A binder for this site faces a mixed chemical problem: leucines, an isoleucine and a phenylalanine lie among threonines and charged side chains, on a surface built from helices, strands and loops. The target is a DUF1508 domain-containing protein from an unclassified Microbacterium, and the binder is a nanobody. Every structure here, and every gain, loss or tie, is computed rather than measured.

Target sequence: MNKSDFDEVVRVERLGRWLARSEPSGATANKLCLFERAGTWYTVTTDERAGVIETTRRSYSNQSEALADAVEGLRFLRDVLSPGRGLDGA

Starting nanobody: QVQLAESGGGLVQPGGSLRLSCSASGGTRSILVMGWYRQAPGKQRELVASILVAQRASTNYADSVKGRFTISRDNVEKRVYLEMNNLKPEDTAVYYCNAEALRGDYWGQGTQVTVSS

The predicted pose of the binder on its target:
């Protein structure tokens, strides 16, 4: 998956609420963080308190694999966090 | 709330094998990662293996268990497994199932694994 296709999927499927294009910070709650550092791509997911769930951290040797997997993670977050689907116990 | 139940622990001789199982029940939809941790007497709890379930399947292993242990998940039965081969006395510990979710971090009660001749 190239960046142009990724950006289109994010726009059309309205996944942007769940995406951070940066390393996690104290403001990145309930997001898949997608970023590159020194030629290596990463995803990591943050919880509702902006805590980093380190066991979700994955590295990728190329952008294409990172982008494809990030879409799967974003769809998961949307499906769990969208109105009417909620987290367990809502 | 998520409840986790482990099974499959026991006493085994060095070089033996065990298969641990963990079932998740309750609100399991928001689970991102499932895994196994272990704690030996007098030591800190340490990650053994984890499996990412919110994305393409991806596993991580502690260096001490690579090539001997295999984590897997059955999404239909909502279970996670740890296949432990070539067990060594240093693998003796209580093994805990863990589920990390968007709204919580859940633990099983633990199952004892003892590797002794």
């Amino acid at each position: 998956m190239n960046k142009s296709d990724f950006d289109e999927v994010v726009r059309v499927e309205r996944l942007g609420r769940w995406l951070a294009r940066s390393e996690p910070s104290g403001a990145t709650a309930n997001k898949l963080c997608l970023f590159e550092r020194a030629g290596t791509w990463y995803t990591v997911t943050t919880d509702e308190r902006a805590g980093v769930i380190e066991t979700t951290r994955r590295s990728y040797s190329n952008q294409s694999e990172a982008l494809a997997d990030a879409v799967e993670g974003l769809r998961f977050l949307r499906d769990v966090l969208s109105p009417g689907r909620g987290l367990d116990g809502a | 709330q998520v409840q986790l139940a482990e099974s499959g622990g026991g006493l085994v001789q060095p070089g033996g094998s065990l298969r641990l199982s963990c079932s998740a029940s309750g609100g399991t939809r928001s689970i991102l990662v499932m895994g196994w941790y272990r704690q030996a007497p007098g030591k800190q709890r340490e990650l053994v293996a984890s499996i990412l379930v919110a994305q393409r399947a991806s596993t991580n292993y502690a260096d001490s268990v690579k090539g001997r242990f295999t984590i897997s998940r059955d999404n239909v039965e909502k279970r996670v497994y740890l296949e432990m081969n070539n067990l060594k006395p240093e693998d003796t510990a209580v093994y805990y199932c863990n589920a990390e979710a968007l709204r919580g971090d859940y633990w099983g009660q633990g199952t004892q694994v003892t590797v002794s001749s």

Numbering runs sequentially along each chain, with no antibody scheme. Substitutions are always in the binder and are made on the running best, initially this starting design.

Round 1 pairs I31L with L102F. I31 in CDR1 only brushes target F76, while L102 in CDR3 lies against target L77 and L81 and shares a backbone hydrogen bond with E48. The variant gives a large loss in predicted affinity. F102 still reaches both leucines, but the backbone bond disappears, the pose shifts, and CDR1 and CDR2 lose contacts. The ring is probably too bulky to sit as leucine does, though I31L may contribute.

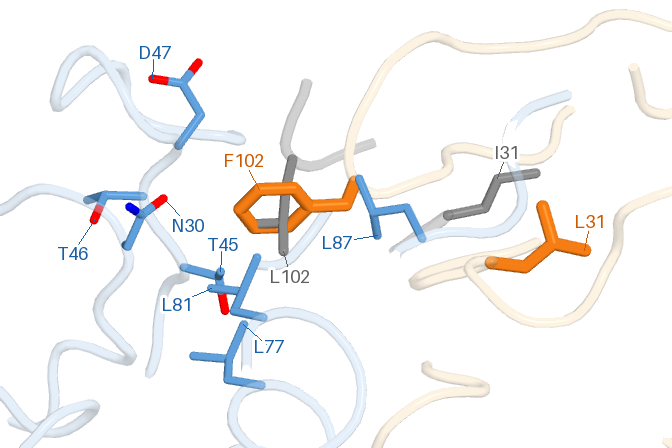
L102F and I31L near target L77 and L81, with old side chains gray, new ones orange and target residues blue. Dashes in these pictures mark polar contacts in a single prediction; the text goes by what most predictions agree on, which may be fewer bonds.

Round 2 combines T28Y, R29I and S50M. Binder R29 hydrogen-bonds to the target backbone at D79 and R85, while T28 and S50 graze target D88 and T55, respectively. Next to the running best, this variant is predicted to bind far worse. The pose moves, I29 merely skims target I53, and neither Y28 nor M50 finds a steady partner. Losing arginine's hydrogen bonds plausibly frees CDR1 to drift.

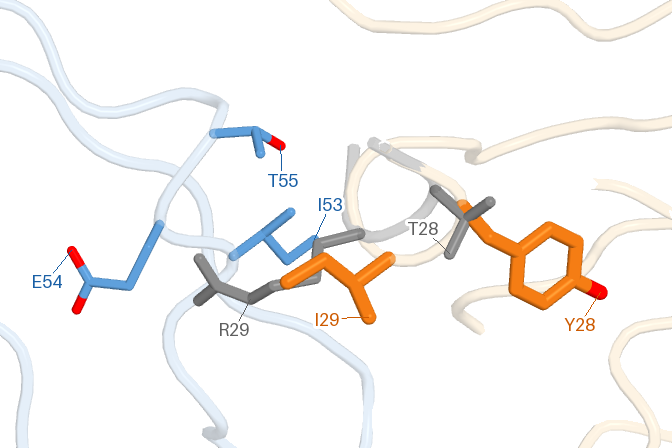
R29I and T28Y near target I53, E54 and T55, with the old binder laid onto the new pose.

Round 3 makes L52Q and Q55R in CDR2. L52 rests on target T56 and R58; Q55 hydrogen-bonds to target T43 and D69. With both substitutions present, modelled binding appears essentially unaffected, and neither is kept. Both new side chains bond to the target's T56 backbone, and R55 keeps the T43 bond and forms a salt bridge with D69. Those gains may be offset by repulsion, since binder R55 and R56 now lie near target R58.

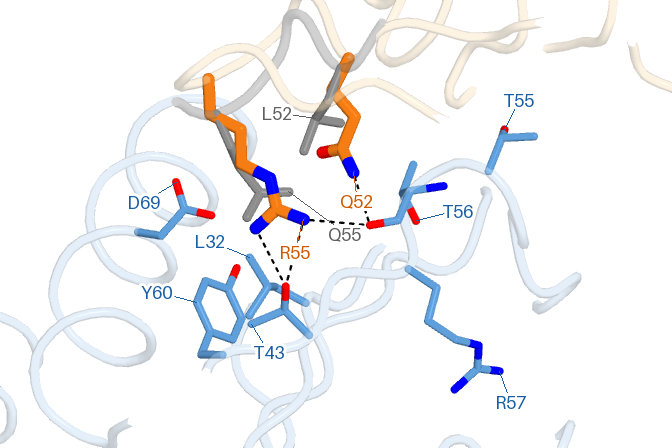
Q55R and L52Q with target T43, T56 and D69.

Round 4 tries L52I and A101S. Binder L52 leans on target T56 and R58, and A101 just reaches target I53. The calculations indicate that the pair favors complex formation, and it becomes the running best. I52 keeps the same partners, S101 lightly touches target D47 and I53, and binder R103 gains a backbone hydrogen bond to target R49. Branched isoleucine may steady CDR2, or serine may adjust CDR3; their effects cannot be separated.

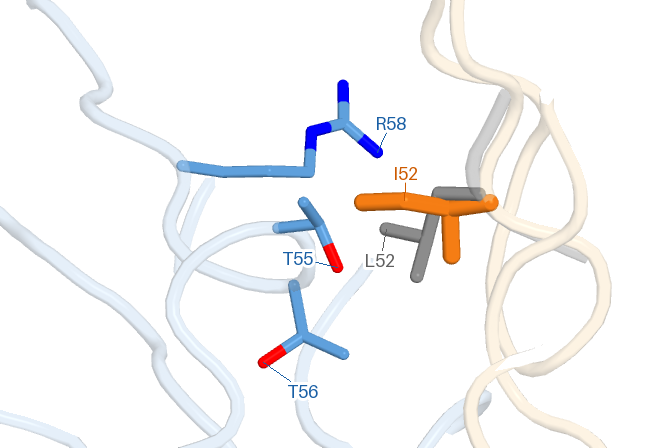
L52I with target T55, T56 and R58.

Round 5 brings S30G, L32F and E100Q. Binder S30 skims target F76 and V80, L32 contacts target T45, T56 and F76, and E100 lies against target I53 and T55, hydrogen-bonding to the latter. Following these substitutions, the nanobody is expected to bind much more weakly. Yet those contacts survive and F32 adds target L77, so the contacts do not explain the loss. Crowding, a looser glycine backbone or the missing charge could each matter.

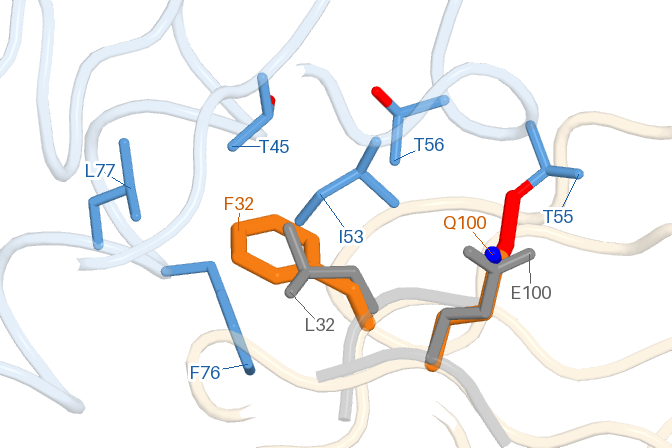
L32F and E100Q with target T45, I53, T55, F76 and L77.

Round 6 introduces L32I, V33I and R103M. Binder L32 and V33 together cover target T45, T55, T56 and F76, while R103 lies along target E48 and makes a backbone bond to R49. With these installed, the design is predicted to be a far inferior binder. Both isoleucines keep their partners, but M103 leaves E48, and binder Q55 lets go of target D69, which forms a salt bridge with binder R56. Removing a positive charge beside E48 and disturbing CDR2 are both plausible costs.

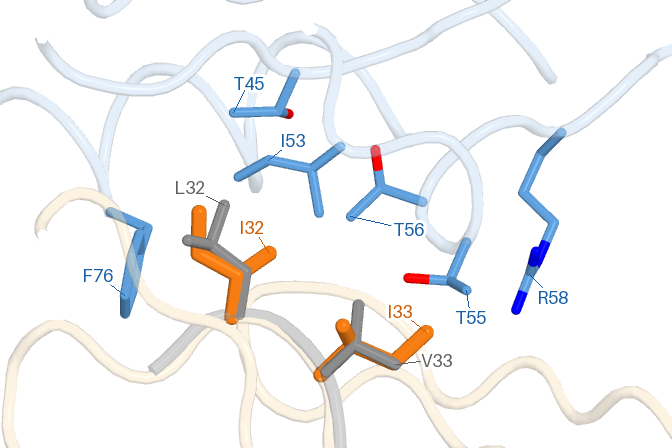
L32I and V33I with target T45, T55, T56 and F76.

Round 7 makes I31L, L102D and G104S. Binder L102 sits against target L77 and L81; I31 and G104 make only glancing contact with target F76 and R49. The result is a steep drop in predicted affinity. The variant cannot be placed reliably, so its contacts are unknown. A carboxylate facing two leucines would shed water with little return, making L102D the chief suspect.

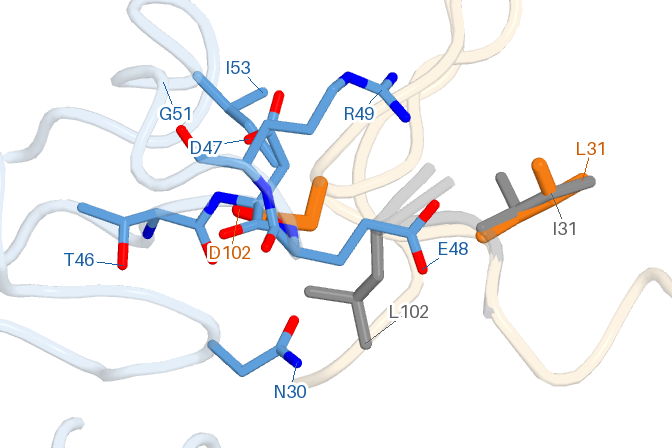
L102D and I31L laid onto the earlier design's pose, near target D47, E48 and R49.

Round 8 pairs R29T with I52K. Binder R29 bonds to the backbone of target D79, and I52 rests on target T56 and R58. Compared with the running best, the variant binds worse in the calculations. T29 loses the D79 bond, while K52 bonds to the T56 backbone but brings its charge close to R58. Shorter reach at one position and repulsion at the other probably outweigh the new bond.

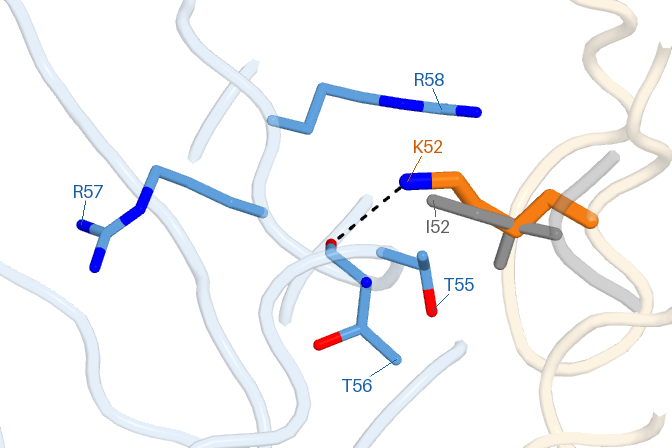
I52K with target T55, T56, R57 and R58.

Round 9 combines I52F, Q55P and L102H. Binder I52 touches target T56 and R58, Q55 bonds to target D69, and L102 meets target L77 and L81. In their presence, predicted binding appears greatly diminished. No dependable pose emerges. Proline cannot reproduce glutamine's hydrogen bonding and histidine is more polar than leucine, but any of the three could be responsible.

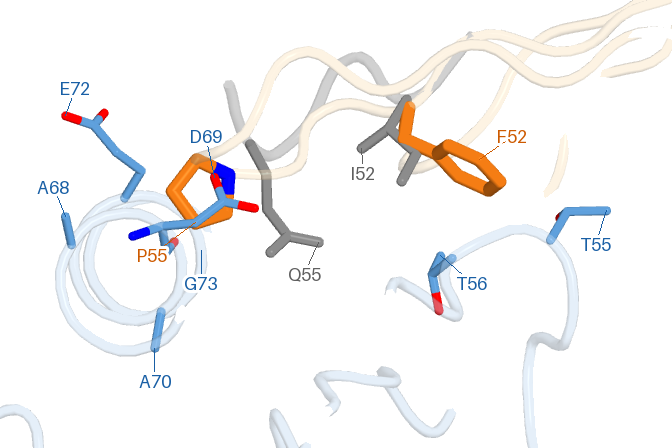
Q55P and I52F laid onto the earlier design's pose, near target T56, D69 and G73.

Round 10 tries A57D, S58A and E100D. Binder A57 grazes target R58, S58 rests against it, and E100 contacts target I53 and T55. The calculations show this set favoring the complex, and all three are carried forward. D57 has no steady partner, A58 stays against R58, and D100 keeps the I53 contact and the T55 hydrogen bond. A shorter acid may make that bond with less loss of freedom, and added negative charge may suit target R58, but no substitution is isolated.

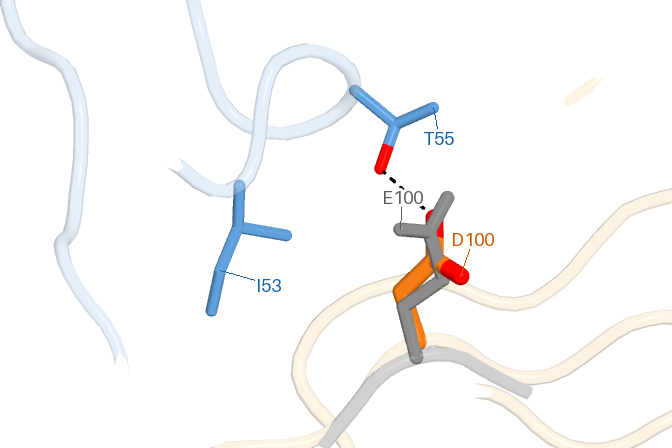
E100D with target I53 and T55.

Round 11 makes A58M and R103W. Binder A58 abuts target R58, and R103 contacts target E48 and bonds through the backbone to R49. After this change, the nanobody is predicted to bind far more weakly. M58 keeps its partner, while W103 spreads over target E48 and V80 but loses the R49 bond. Extra nonpolar contact seemingly cannot replace that bond and arginine's charge, and methionine may add crowding.

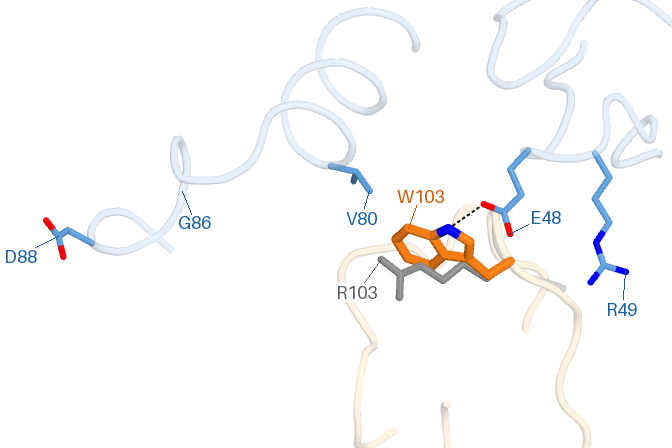
R103W with target E48, R49 and V80.

Round 12 brings G26P, L32I and A54S. Binder G26 has no steady partner, L32 lies on target T45 and T56, and A54 on target F76. With all three in place, the design is expected to be an inferior binder. I32 adds F76 and S54 retains it, but binder R56 loses its backbone bond to target R58. That loss, a hydroxyl against the phenyl ring, or proline's stiffness could be the cost.

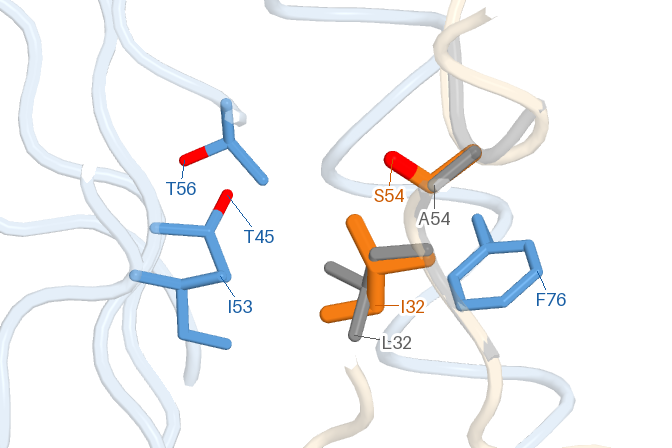
L32I and A54S with target T45, T56 and F76.

Round 13 combines I31L, D100V and L102R. Binder I31 brushes target F76, D100 bonds to target T55, and L102 contacts target L77 and L81. Predicted affinity falls sharply. R102 gains a salt bridge with target E48 but leaves L77, V100 loses the T55 bond, and binder R29 and R103 lose hydrogen bonds too. One new charge pair apparently cannot repay so much.

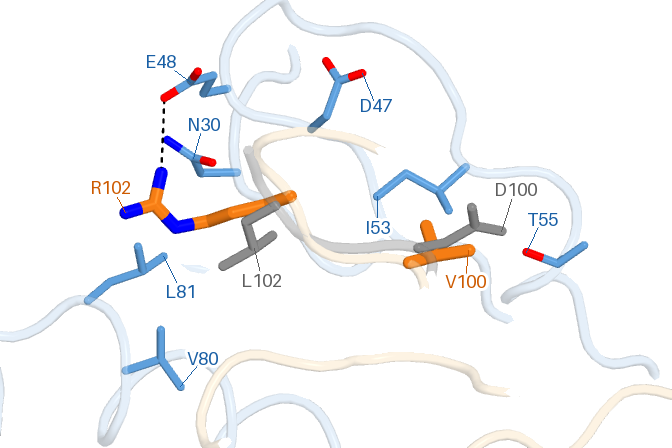
L102R and D100V with target E48, I53, T55 and L81.

Round 14 introduces L32F, I52N and L102W. Binder L32 covers target T45 and T56, I52 covers T56 and R58, and L102 covers L77 and L81. Beside the running best, the variant is modelled as binding much worse. Both rings touch more residues, but W102 gives up L77 and the backbone bond to target E48, and N52 scarcely reaches the surface. Fit seems to matter more here than the area covered.

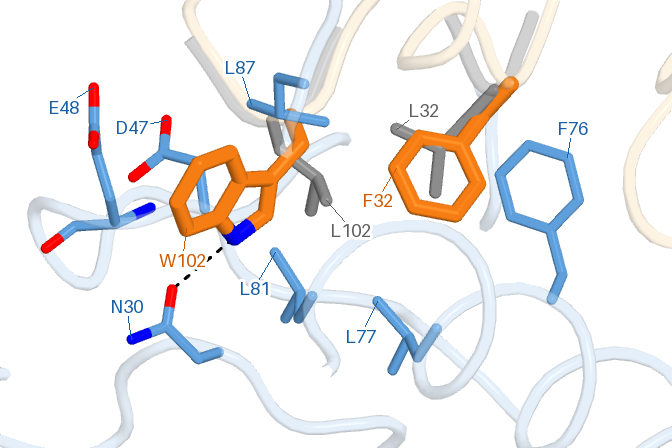
L102W and L32F with target N30, E48, F76, L77 and L81.

Round 15 makes Q55K and R56H. Binder Q55 bonds to target T43 and D69; R56 lies along target D69 and E72 and makes backbone bonds to R58 and D69. With this pair present, computed binding appears diminished. K55 keeps T43 and forms a salt bridge with D69, while H56 bonds to E72 but lacks both backbone bonds. Those bonds may seat CDR2 better than the new contacts do.

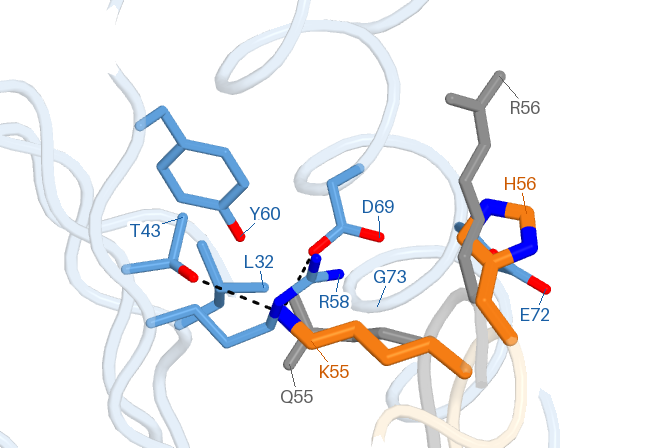
Q55K and R56H with target T43, R58, D69 and E72.

Round 16 pairs G27N with A58V. Binder G27 skims target D88, and A58 sits against target R58. The calculations indicate that the pair disfavors complex formation. N27 finds no steady partner, and although V58 still meets R58, binder R56 loses its backbone bond to that residue. Valine may nudge the loop away, or CDR1 may miss glycine's flexibility.

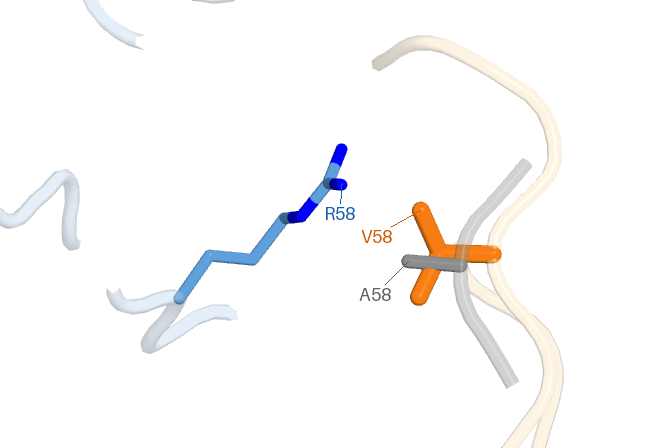
A58V with target R58.

Round 17 tries V33I and L102V. Binder V33 rests on target T55 and T56, and L102 on target L77 and L81. Following these substitutions, binding is predicted to be much weaker. V102 keeps the backbone bond to target E48 but no longer lies against either leucine, and binder I33 and I52 both lose target T56. Valine is probably too short, while the larger residue at 33 may disturb the neighboring packing.

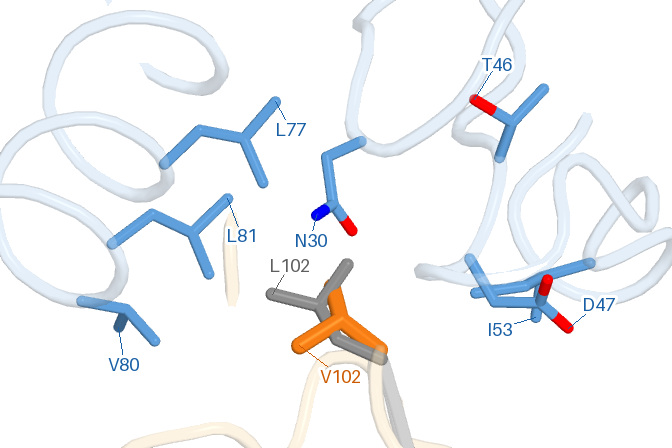
L102V with target L77, V80 and L81.

The best design overall is the one from round 10, carrying L52I, A57D, S58A, E100D and A101S. It is predicted to bind far better than the starting nanobody, and its interface is modelled with confidence.

Final sequence: QVQLAESGGGLVQPGGSLRLSCSASGGTRSILVMGWYRQAPGKQRELVASIIVAQRDATNYADSVKGRFTISRDNVEKRVYLEMNNLKPEDTAVYYCNADSLRGDYWGQGTQVTVSS

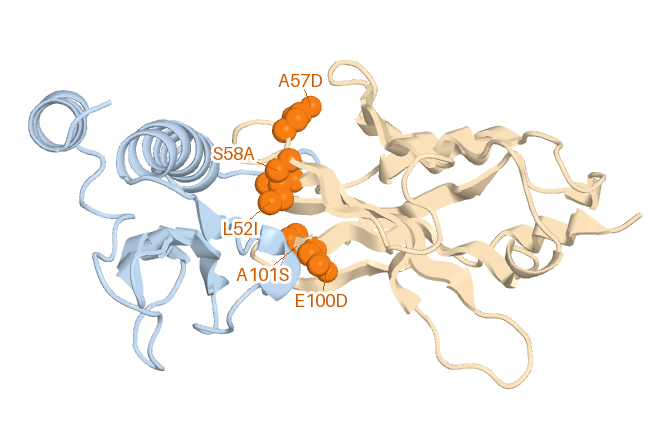
The final complex, with the target pale blue, the binder pale orange and side chains that differ from the start as orange spheres.

The predictions favor closely fitted side chains and preserved backbone hydrogen bonds, although every round changes several positions, so each preference is an inference. In CDR3, they favor leucine at 102 against target L77 and L81: every variant replacing it fares far worse. They also favor a short acid at 100 for target T55, and arginine at 103 beside target E48 and R49.

In CDR2, the favored set is isoleucine at 52 on target T56 and R58, alanines at 54 and 58 against target F76 and R58, a hydrogen-bonding side chain such as glutamine at 55 for target T43 and D69, and arginine at 56 along target D69 and E72. In CDR1, it is arginine at 29 reaching the target's D79 backbone, with leucine at 32 and valine at 33 over the target's threonines. The predictions argue against aromatic bulk at binder 32, 102 or 103, charge at 102, larger residues at 58, added positive charge near target R58, and new contacts that come at the price of a backbone hydrogen bond.